Q: How does a nanobody grip a site made largely of nonpolar side chains, spread over a helix and nearby loops, with few polar footholds? The target is a carrier domain-containing protein from Parachlamydiaceae.

Target sequence: MPSSQSIELVIQTIQEVTQEQQKAFTPLKADTRILTDTSLDSLDLAIVVVKLEEKSGKDPFKNGFIPFSTIEELATLYDN

Starting nanobody: EVQLVESGGGLVQAGGSLRLSCVASGIEANVDFMAWYRQPPGNERDWVATILGTLKYYADSVKGRFTVSRDNAKNTLYLQMNSLEPEDTATYYCWDHEREIWGQGTLVTVSS

Predicted structure:
């Protein structure tokens, strides 16, 4: 299980991108599937990834892409 | 329903180049979040490259030799493969991350 701190970071970042892209807010929790349960598309998700790297100072993909679908899966990549 | 069709495979000499295409067809098709995988003969399917919007990621074994790109007007994903080696011999598959579907594959054979 990723930390609540990492889950909060991902949720905050999704909310920022949702606002910036003028999209509808939807409920967000650990098991939310980002591309199916939210209003975000893949281009928005790219912005989320960029913001997570900026906020965390981490690049979890530097040695290769690690697939994710849910908020908790993405949060795990930034948890250490 | 979305379908993915790869093309561009074939026989090439070591040191050569090929460009693979993956066309996404169907209503709501897009190539915004796509990947290339490859399956060498007798082996498991290995990750090659991913494109997510403007973000591009590569396996260490192909960095500097392979380039992933897309043409949204044609709903087409590309893999430019340069400096090919016999170890690149495999069936190459495209994967659509949004829809979780595979293409049928295209065979690349690199001879020494």
């Amino acid at each position: 299980m990723p930390s609540s701190q990492s889950i909060e970071l991902v949720i905050q970042t999704i909310q920022e991108v949702t606002q910036e892209q003028q999209k509808a807010f939807t409920p967000l929790k650990a098991d939310t599937r980002i591309l199916t349960d939210t209003s975000l598309d893949s281009l928005d998700l790219a912005i989320v990834v960029v913001k997570l790297e900026e906020k965390s100072g981490k690049d979890p993909f530097k040695n290769g892409f690690i697939p994710f679908s849910t908020i908790e899966e993405l949060a795990t990549l930034y948890d250490n | 329903e979305v379908q993915l069709v790869e093309s561009g495979g074939g026989l090439v000499q070591a040191g050569g180049s090929l460009r693979l295409s993956c066309v996404a067809s169907g209503i709501e098709a897009n190539v915004d979040f796509m990947a290339w995988y490859r399956q060498p003969p007798g082996n498991e399917r290995d990750w090659v490259a991913t494109i997510l919007g403007t973000l591009k990621y590569y396996a260490d074994s192909v960095k500097g030799r392979f380039t992933v790109s897309r043409d949204n007007a044609k709903n087409t994903l590309y893999l430019q493969m340069n400096s090919l080696e016999p170890e690149d011999t495999a069936t190459y598959y495209c994967w659509d991350h949004e829809r979780e579907i595979w293409g049928q594959g295209t065979l690349v054979t690199v001879s020494s």

A: Initially, the binder's L52 and L55 lie against the target helix, its F33, W47, T50 and Y57 gather around target F65, and its E100 forms a salt bridge with target R33. Numbering is sequential along each chain. All structures and outcomes here are computed predictions, and real binding may differ.

Q: What does L52Y do in the binder's CDR2?

A: It is predicted to diminish binding sharply. L52 rests against target S42 and A46, whereas the tyrosine mutant cannot be placed reliably. Its long, hydroxyl-tipped side chain may fit poorly there.

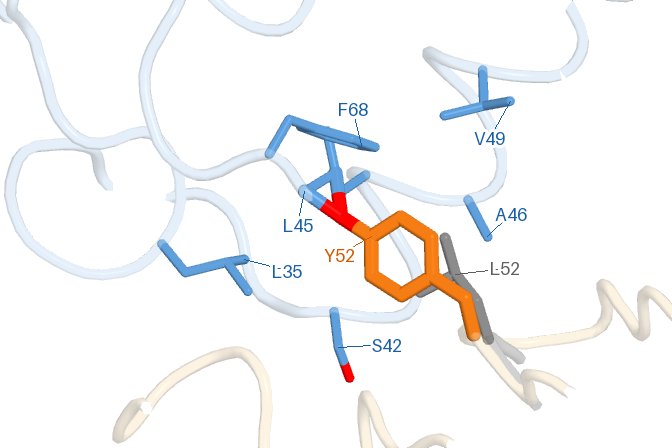
L52Y, with the old side chain gray, the new one orange, and target residues including S42 and A46 blue. Here and below, any dashes link polar atoms that lie close in one sampled model; the discussion ignores those that don't recur across predictions.

Q: And T54F, in the same loop?

A: The modelled interface improves. Threonine has no consistent contact, but phenylalanine reaches target A46, I47 and V50, probably burying more of the nonpolar helix face. This mutant becomes the parent sequence, on which further changes are made.

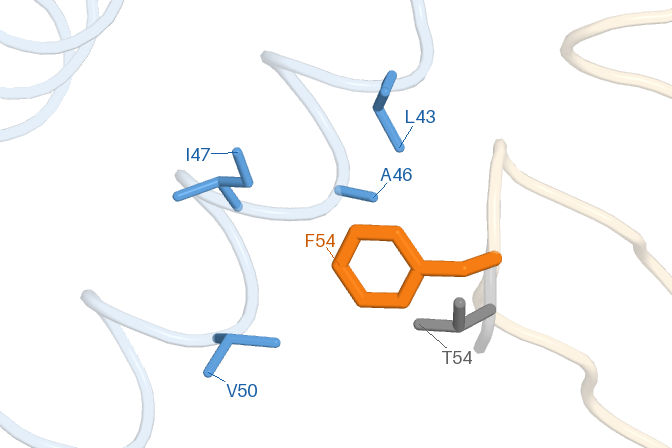
T54F beside target A46, I47 and V50.

Q: What about L52V?

A: Predicted affinity falls steeply. Leucine sits against target S42, L45 and A46, which the shorter valine only grazes, suggesting that reach matters. Binder E98 also loses its hydrogen bond to target S42.

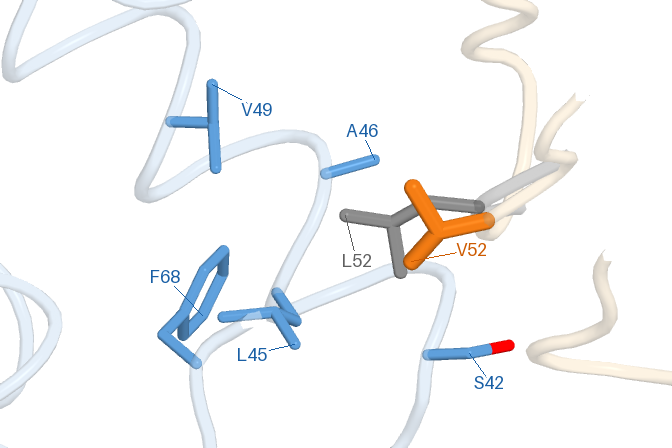
L52V facing target S42, L45 and A46.

Q: How does Y57W, further along CDR2, fare?

A: Predicted binding is about the same, so the parent sequence stays. Either ring lies against target F61 and F65. The bond from binder E98 to target S42 disappears here too, so it may contribute little.

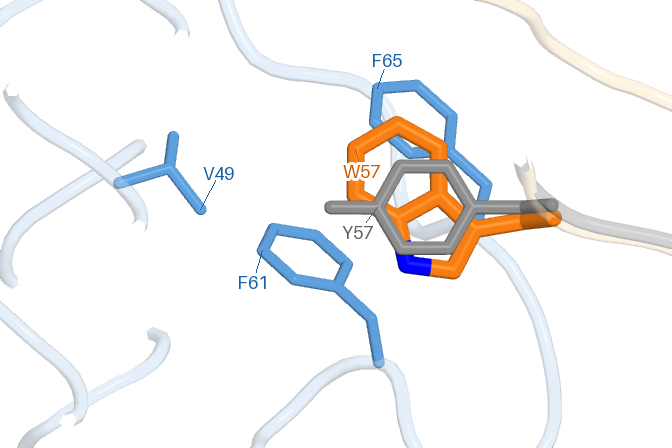
Y57W with target F61 and F65.

Q: What happens with L55V in CDR2?

A: It is a poorer predicted binder. Leucine covers target A46, V49 and V50, while valine just brushes A46 and V50, apparently too short for this patch. Binder H97 also loses contact with target P67.

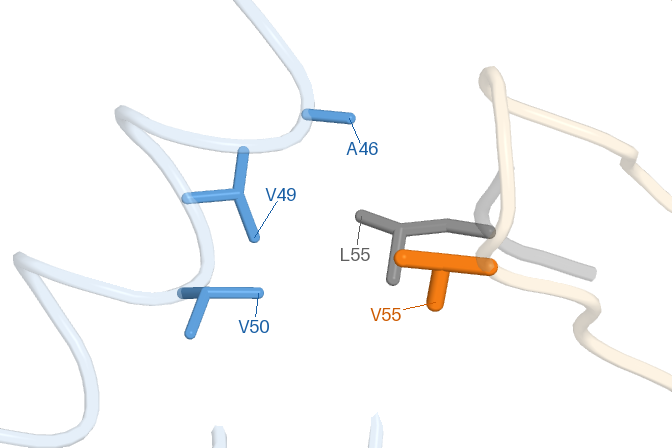
L55V near target A46, V49 and V50.

Q: And two CDR2 changes together, G53H+F54L?

A: They bring a large predicted loss. Histidine meets target L43 where glycine has no stable partner, but leucine gives up phenylalanine's hold on target A46, I47 and V50. Either change could be responsible.

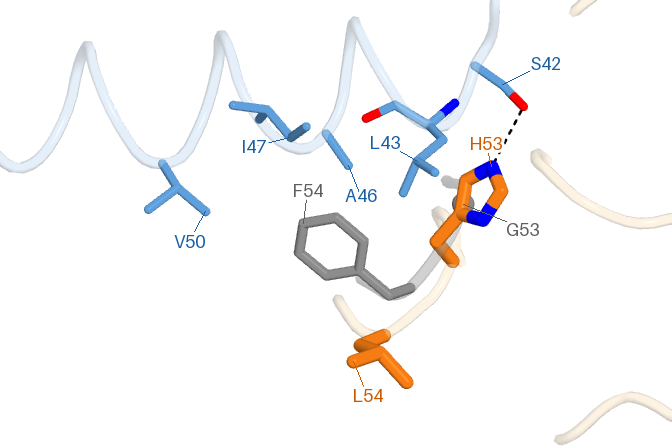
G53H+F54L with target L43, A46, I47 and V50.

Q: What does the framework change T50F do?

A: The modelled interface deteriorates. Both residues touch target F65, but the ring may displace its neighbors. Binder F33 trades target L45 for F68, binder Y57 leaves target F65, and binder E98 loses its bond to target S42.

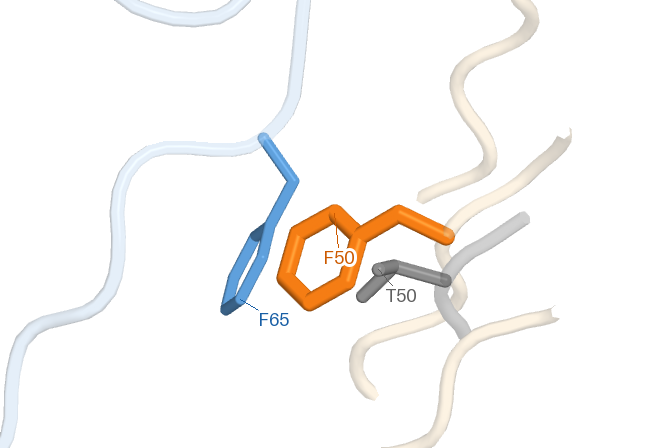
T50F beside target F65.

Q: How about T50S+L52N?

A: Predicted affinity drops heavily. The parent's contacts with target F65, S42, L45 and A46 give way to an uncertain binding arrangement. Polar asparagine may suit the greasy helix badly, though its effect is not separated from serine's.

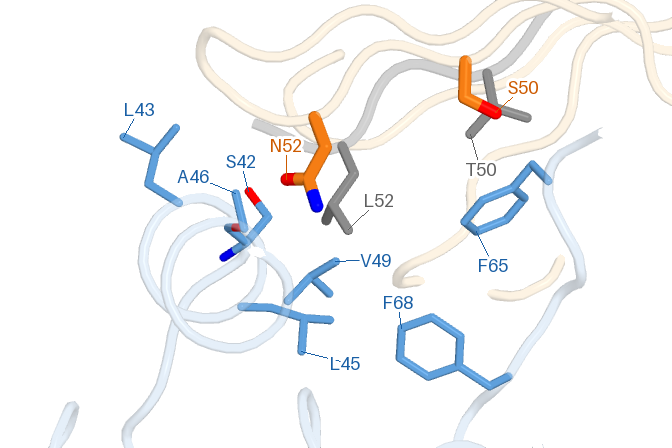
T50S+L52N with target S42, L45, A46 and F65.

Q: And T50L?

A: The prediction is essentially level, and T50 stays. Leucine keeps target F65 and adds F61, while binder F33 gains target F68. Binder Y57 hydrogen-bonds to target E53 but leaves F65, so gains and losses may cancel.

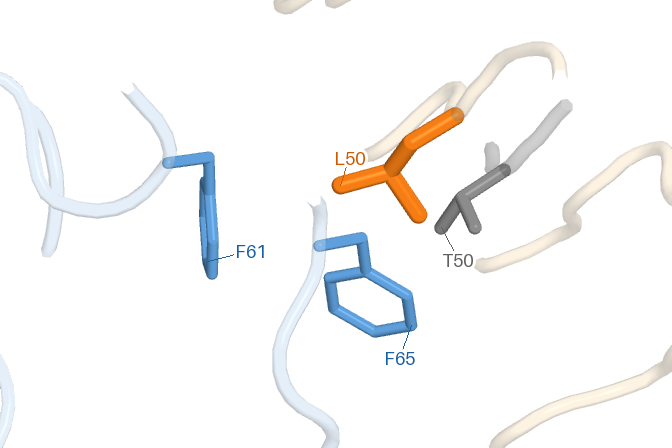
T50L near target F61 and F65.

Q: What comes of Y57L?

A: This is a much poorer predicted binder. Leucine touches target F61 and F65 just as tyrosine does, so the contacts alone do not explain it. A flat ring may match those aromatic partners better.

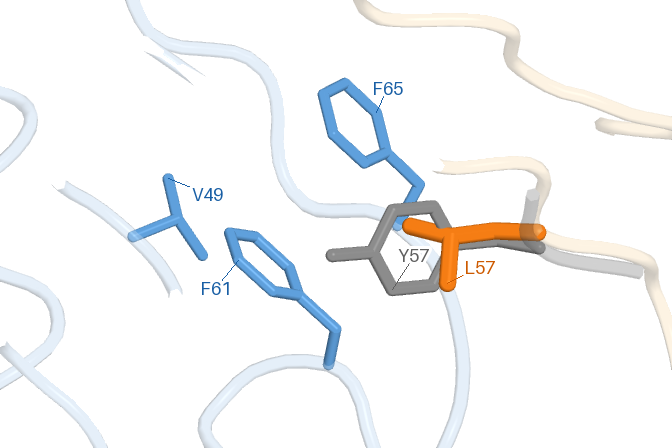
Y57L facing target F61 and F65.

Q: What about L52Y+F54N?

A: The pair is predicted to diminish binding greatly. The original residues span the target helix from S42 to V50, but the mutant has no dependable placement. L52Y alone already fares badly, leaving asparagine's share unclear.

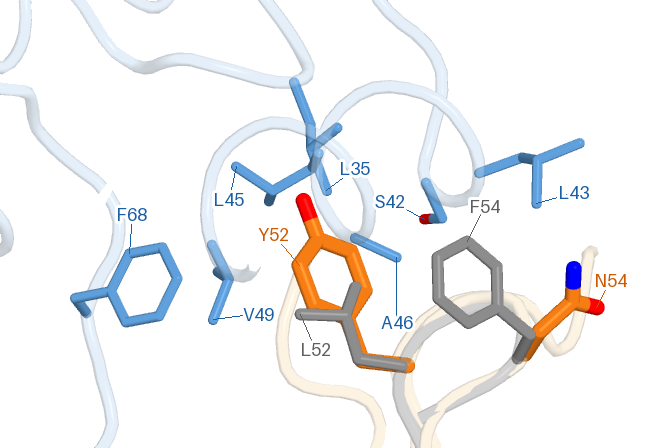
L52Y+F54N overlaid on the parent's pose, near target S42, L45 and A46.

Q: And L52N+Y57E?

A: The predicted loss is large, with no trustworthy model of the complex. Contacts with the target helix and with target F61 and F65 would now depend on an amide and a charge, both probably costly to bury.

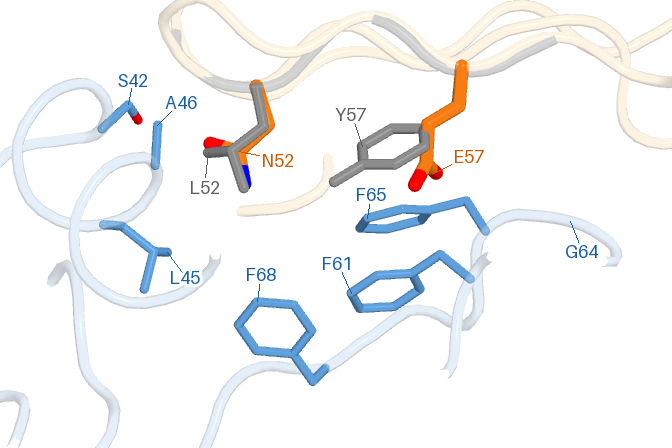
L52N+Y57E superimposed on the parent's pose, with target L45, A46, F61 and F65.

Q: What does F33Y do in CDR1?

A: It is predicted to boost binding and joins the parent sequence. The ring keeps target L35 and F65, leaves L45, and gains a hydrogen bond to the target's F68 backbone, plausibly anchoring it through the new hydroxyl. Binder L52 shifts from target A46 to F68, and binder E98 loses its bond to target S42.

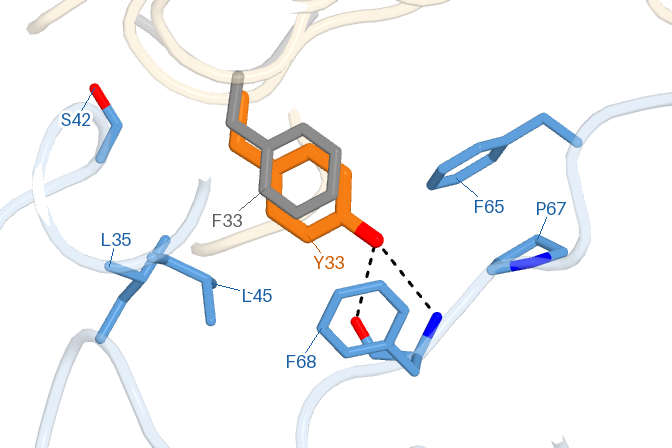
F33Y among target L35, F65 and F68.

Q: How does Y57F compare?

A: Predicted affinity hardly moves, and Y57 is retained. Phenylalanine preserves the contacts with target F61 and F65, suggesting that the ring matters here more than the hydroxyl.

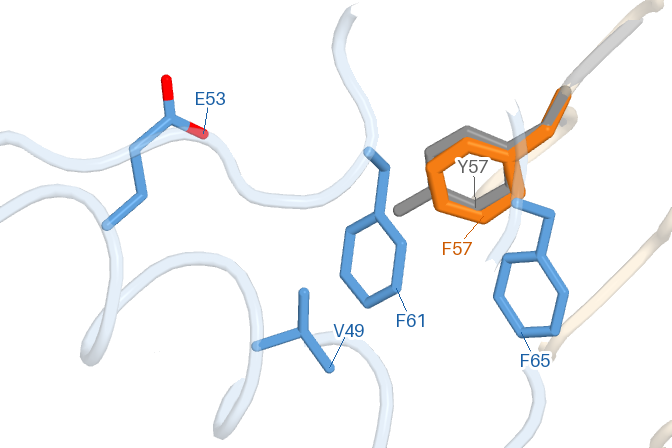
Y57F with target E53, F61 and F65.

Q: What about L52Y+G53L?

A: The modelled interface deteriorates severely. In the parent, L52 nestles against target S42, L45 and F68, and G53 skims the helix. The mutant's position is uncertain, and either enlargement could cause crowding.

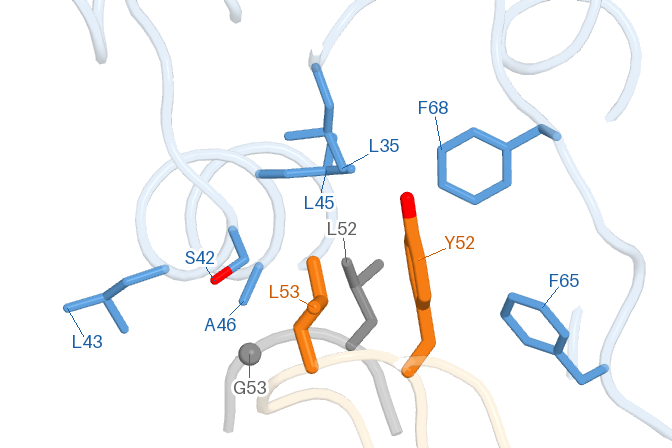
L52Y+G53L near target S42, L43, L45 and F68.

Q: And L52F?

A: There is no clear predicted difference, so leucine stays. Phenylalanine keeps target L45 and F68, leaves S42, and adds A46, V49 and F65. The binder's G53 backbone also hydrogen-bonds to target S42, and its F54 reaches target L43, yet these extra contacts bring no evident benefit. Since a ring fits, tyrosine's trouble may be its hydroxyl.

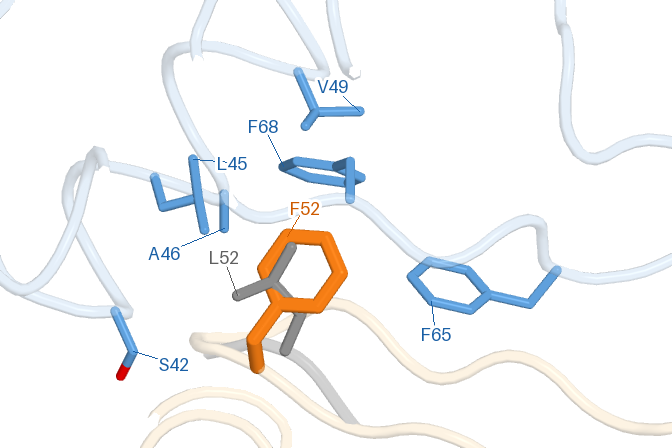
L52F among target L45, A46, V49, F65 and F68.

Q: What does H97Y+E98I do in CDR3?

A: Predicted affinity rises, and both changes enter the parent sequence. Tyrosine keeps histidine's contact with target P67 and adds F65. Isoleucine replaces a charged side chain against nonpolar target L35. Both could improve hydrophobic packing, but neither can be credited alone.

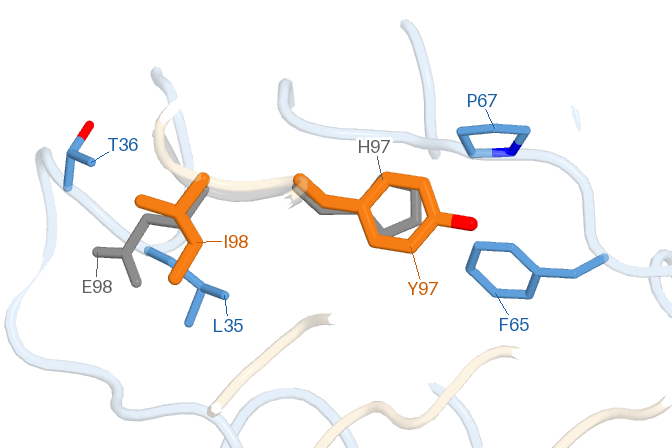
H97Y+E98I beside target L35, F65 and P67.

Q: And G53R, back in CDR2?

A: It is a far poorer predicted binder, with no reliable docked arrangement. Glycine lightly touches target S42, L43 and A46. Arginine may be too bulky there, or the loop may need glycine's backbone freedom.

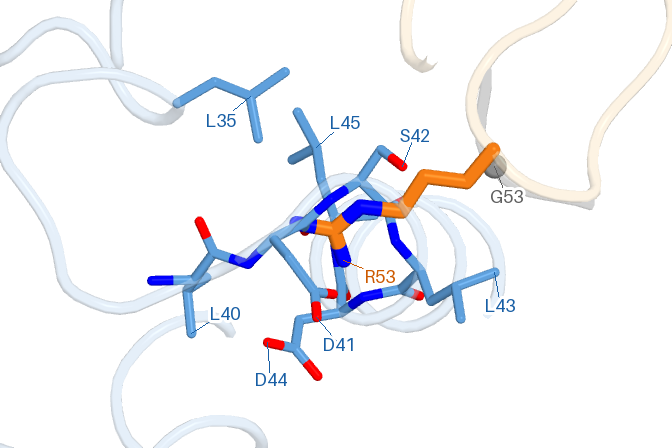
G53R laid onto the parent's pose, near target D41, S42, L43 and D44.

Q: Which design comes out best overall?

A: The one carrying F33Y+T54F+H97Y+E98I, a large predicted gain over the start, with a confidently modelled interface.

Final sequence: EVQLVESGGGLVQAGGSLRLSCVASGIEANVDYMAWYRQPPGNERDWVATILGFLKYYADSVKGRFTVSRDNAKNTLYLQMNSLEPEDTATYYCWDYIREIWGQGTLVTVSS

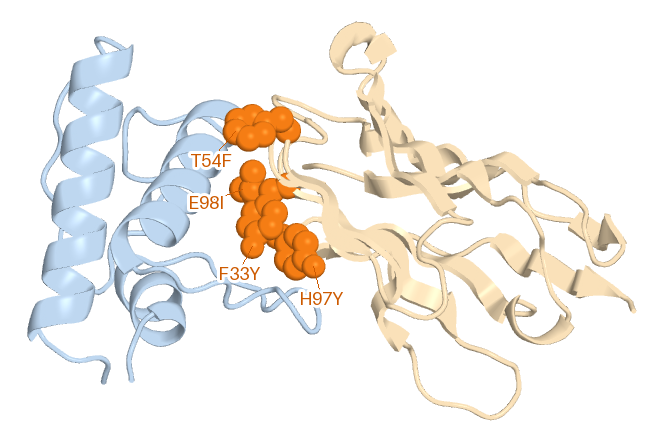
The whole final complex, with the target pale blue, the binder pale orange, and side chains that differ from the start as orange spheres.

Q: So what does this target want from a binder?

A: The predictions favor nonpolar coverage of both the helix and the loops. Against the helix, they favor leucine or phenylalanine at binder position 52, glycine at 53, phenylalanine at 54 and leucine at 55. Against the loops, they favor an aromatic ring at binder position 57, a tyrosine at 33 that hydrogen-bonds to the target backbone, and Y97 with I98 as a pair. Threonine or leucine serves at binder position 50. Binder W47 and the E100 salt bridge persist, though no mutant tests them.

The predictions argue against shortening binder residues 52 or 55 to valine, and against tyrosine at 52, arginine at 53, phenylalanine at 50 and leucine at 57. They also disfavor the paired changes that put polar or charged side chains against the target's nonpolar patches.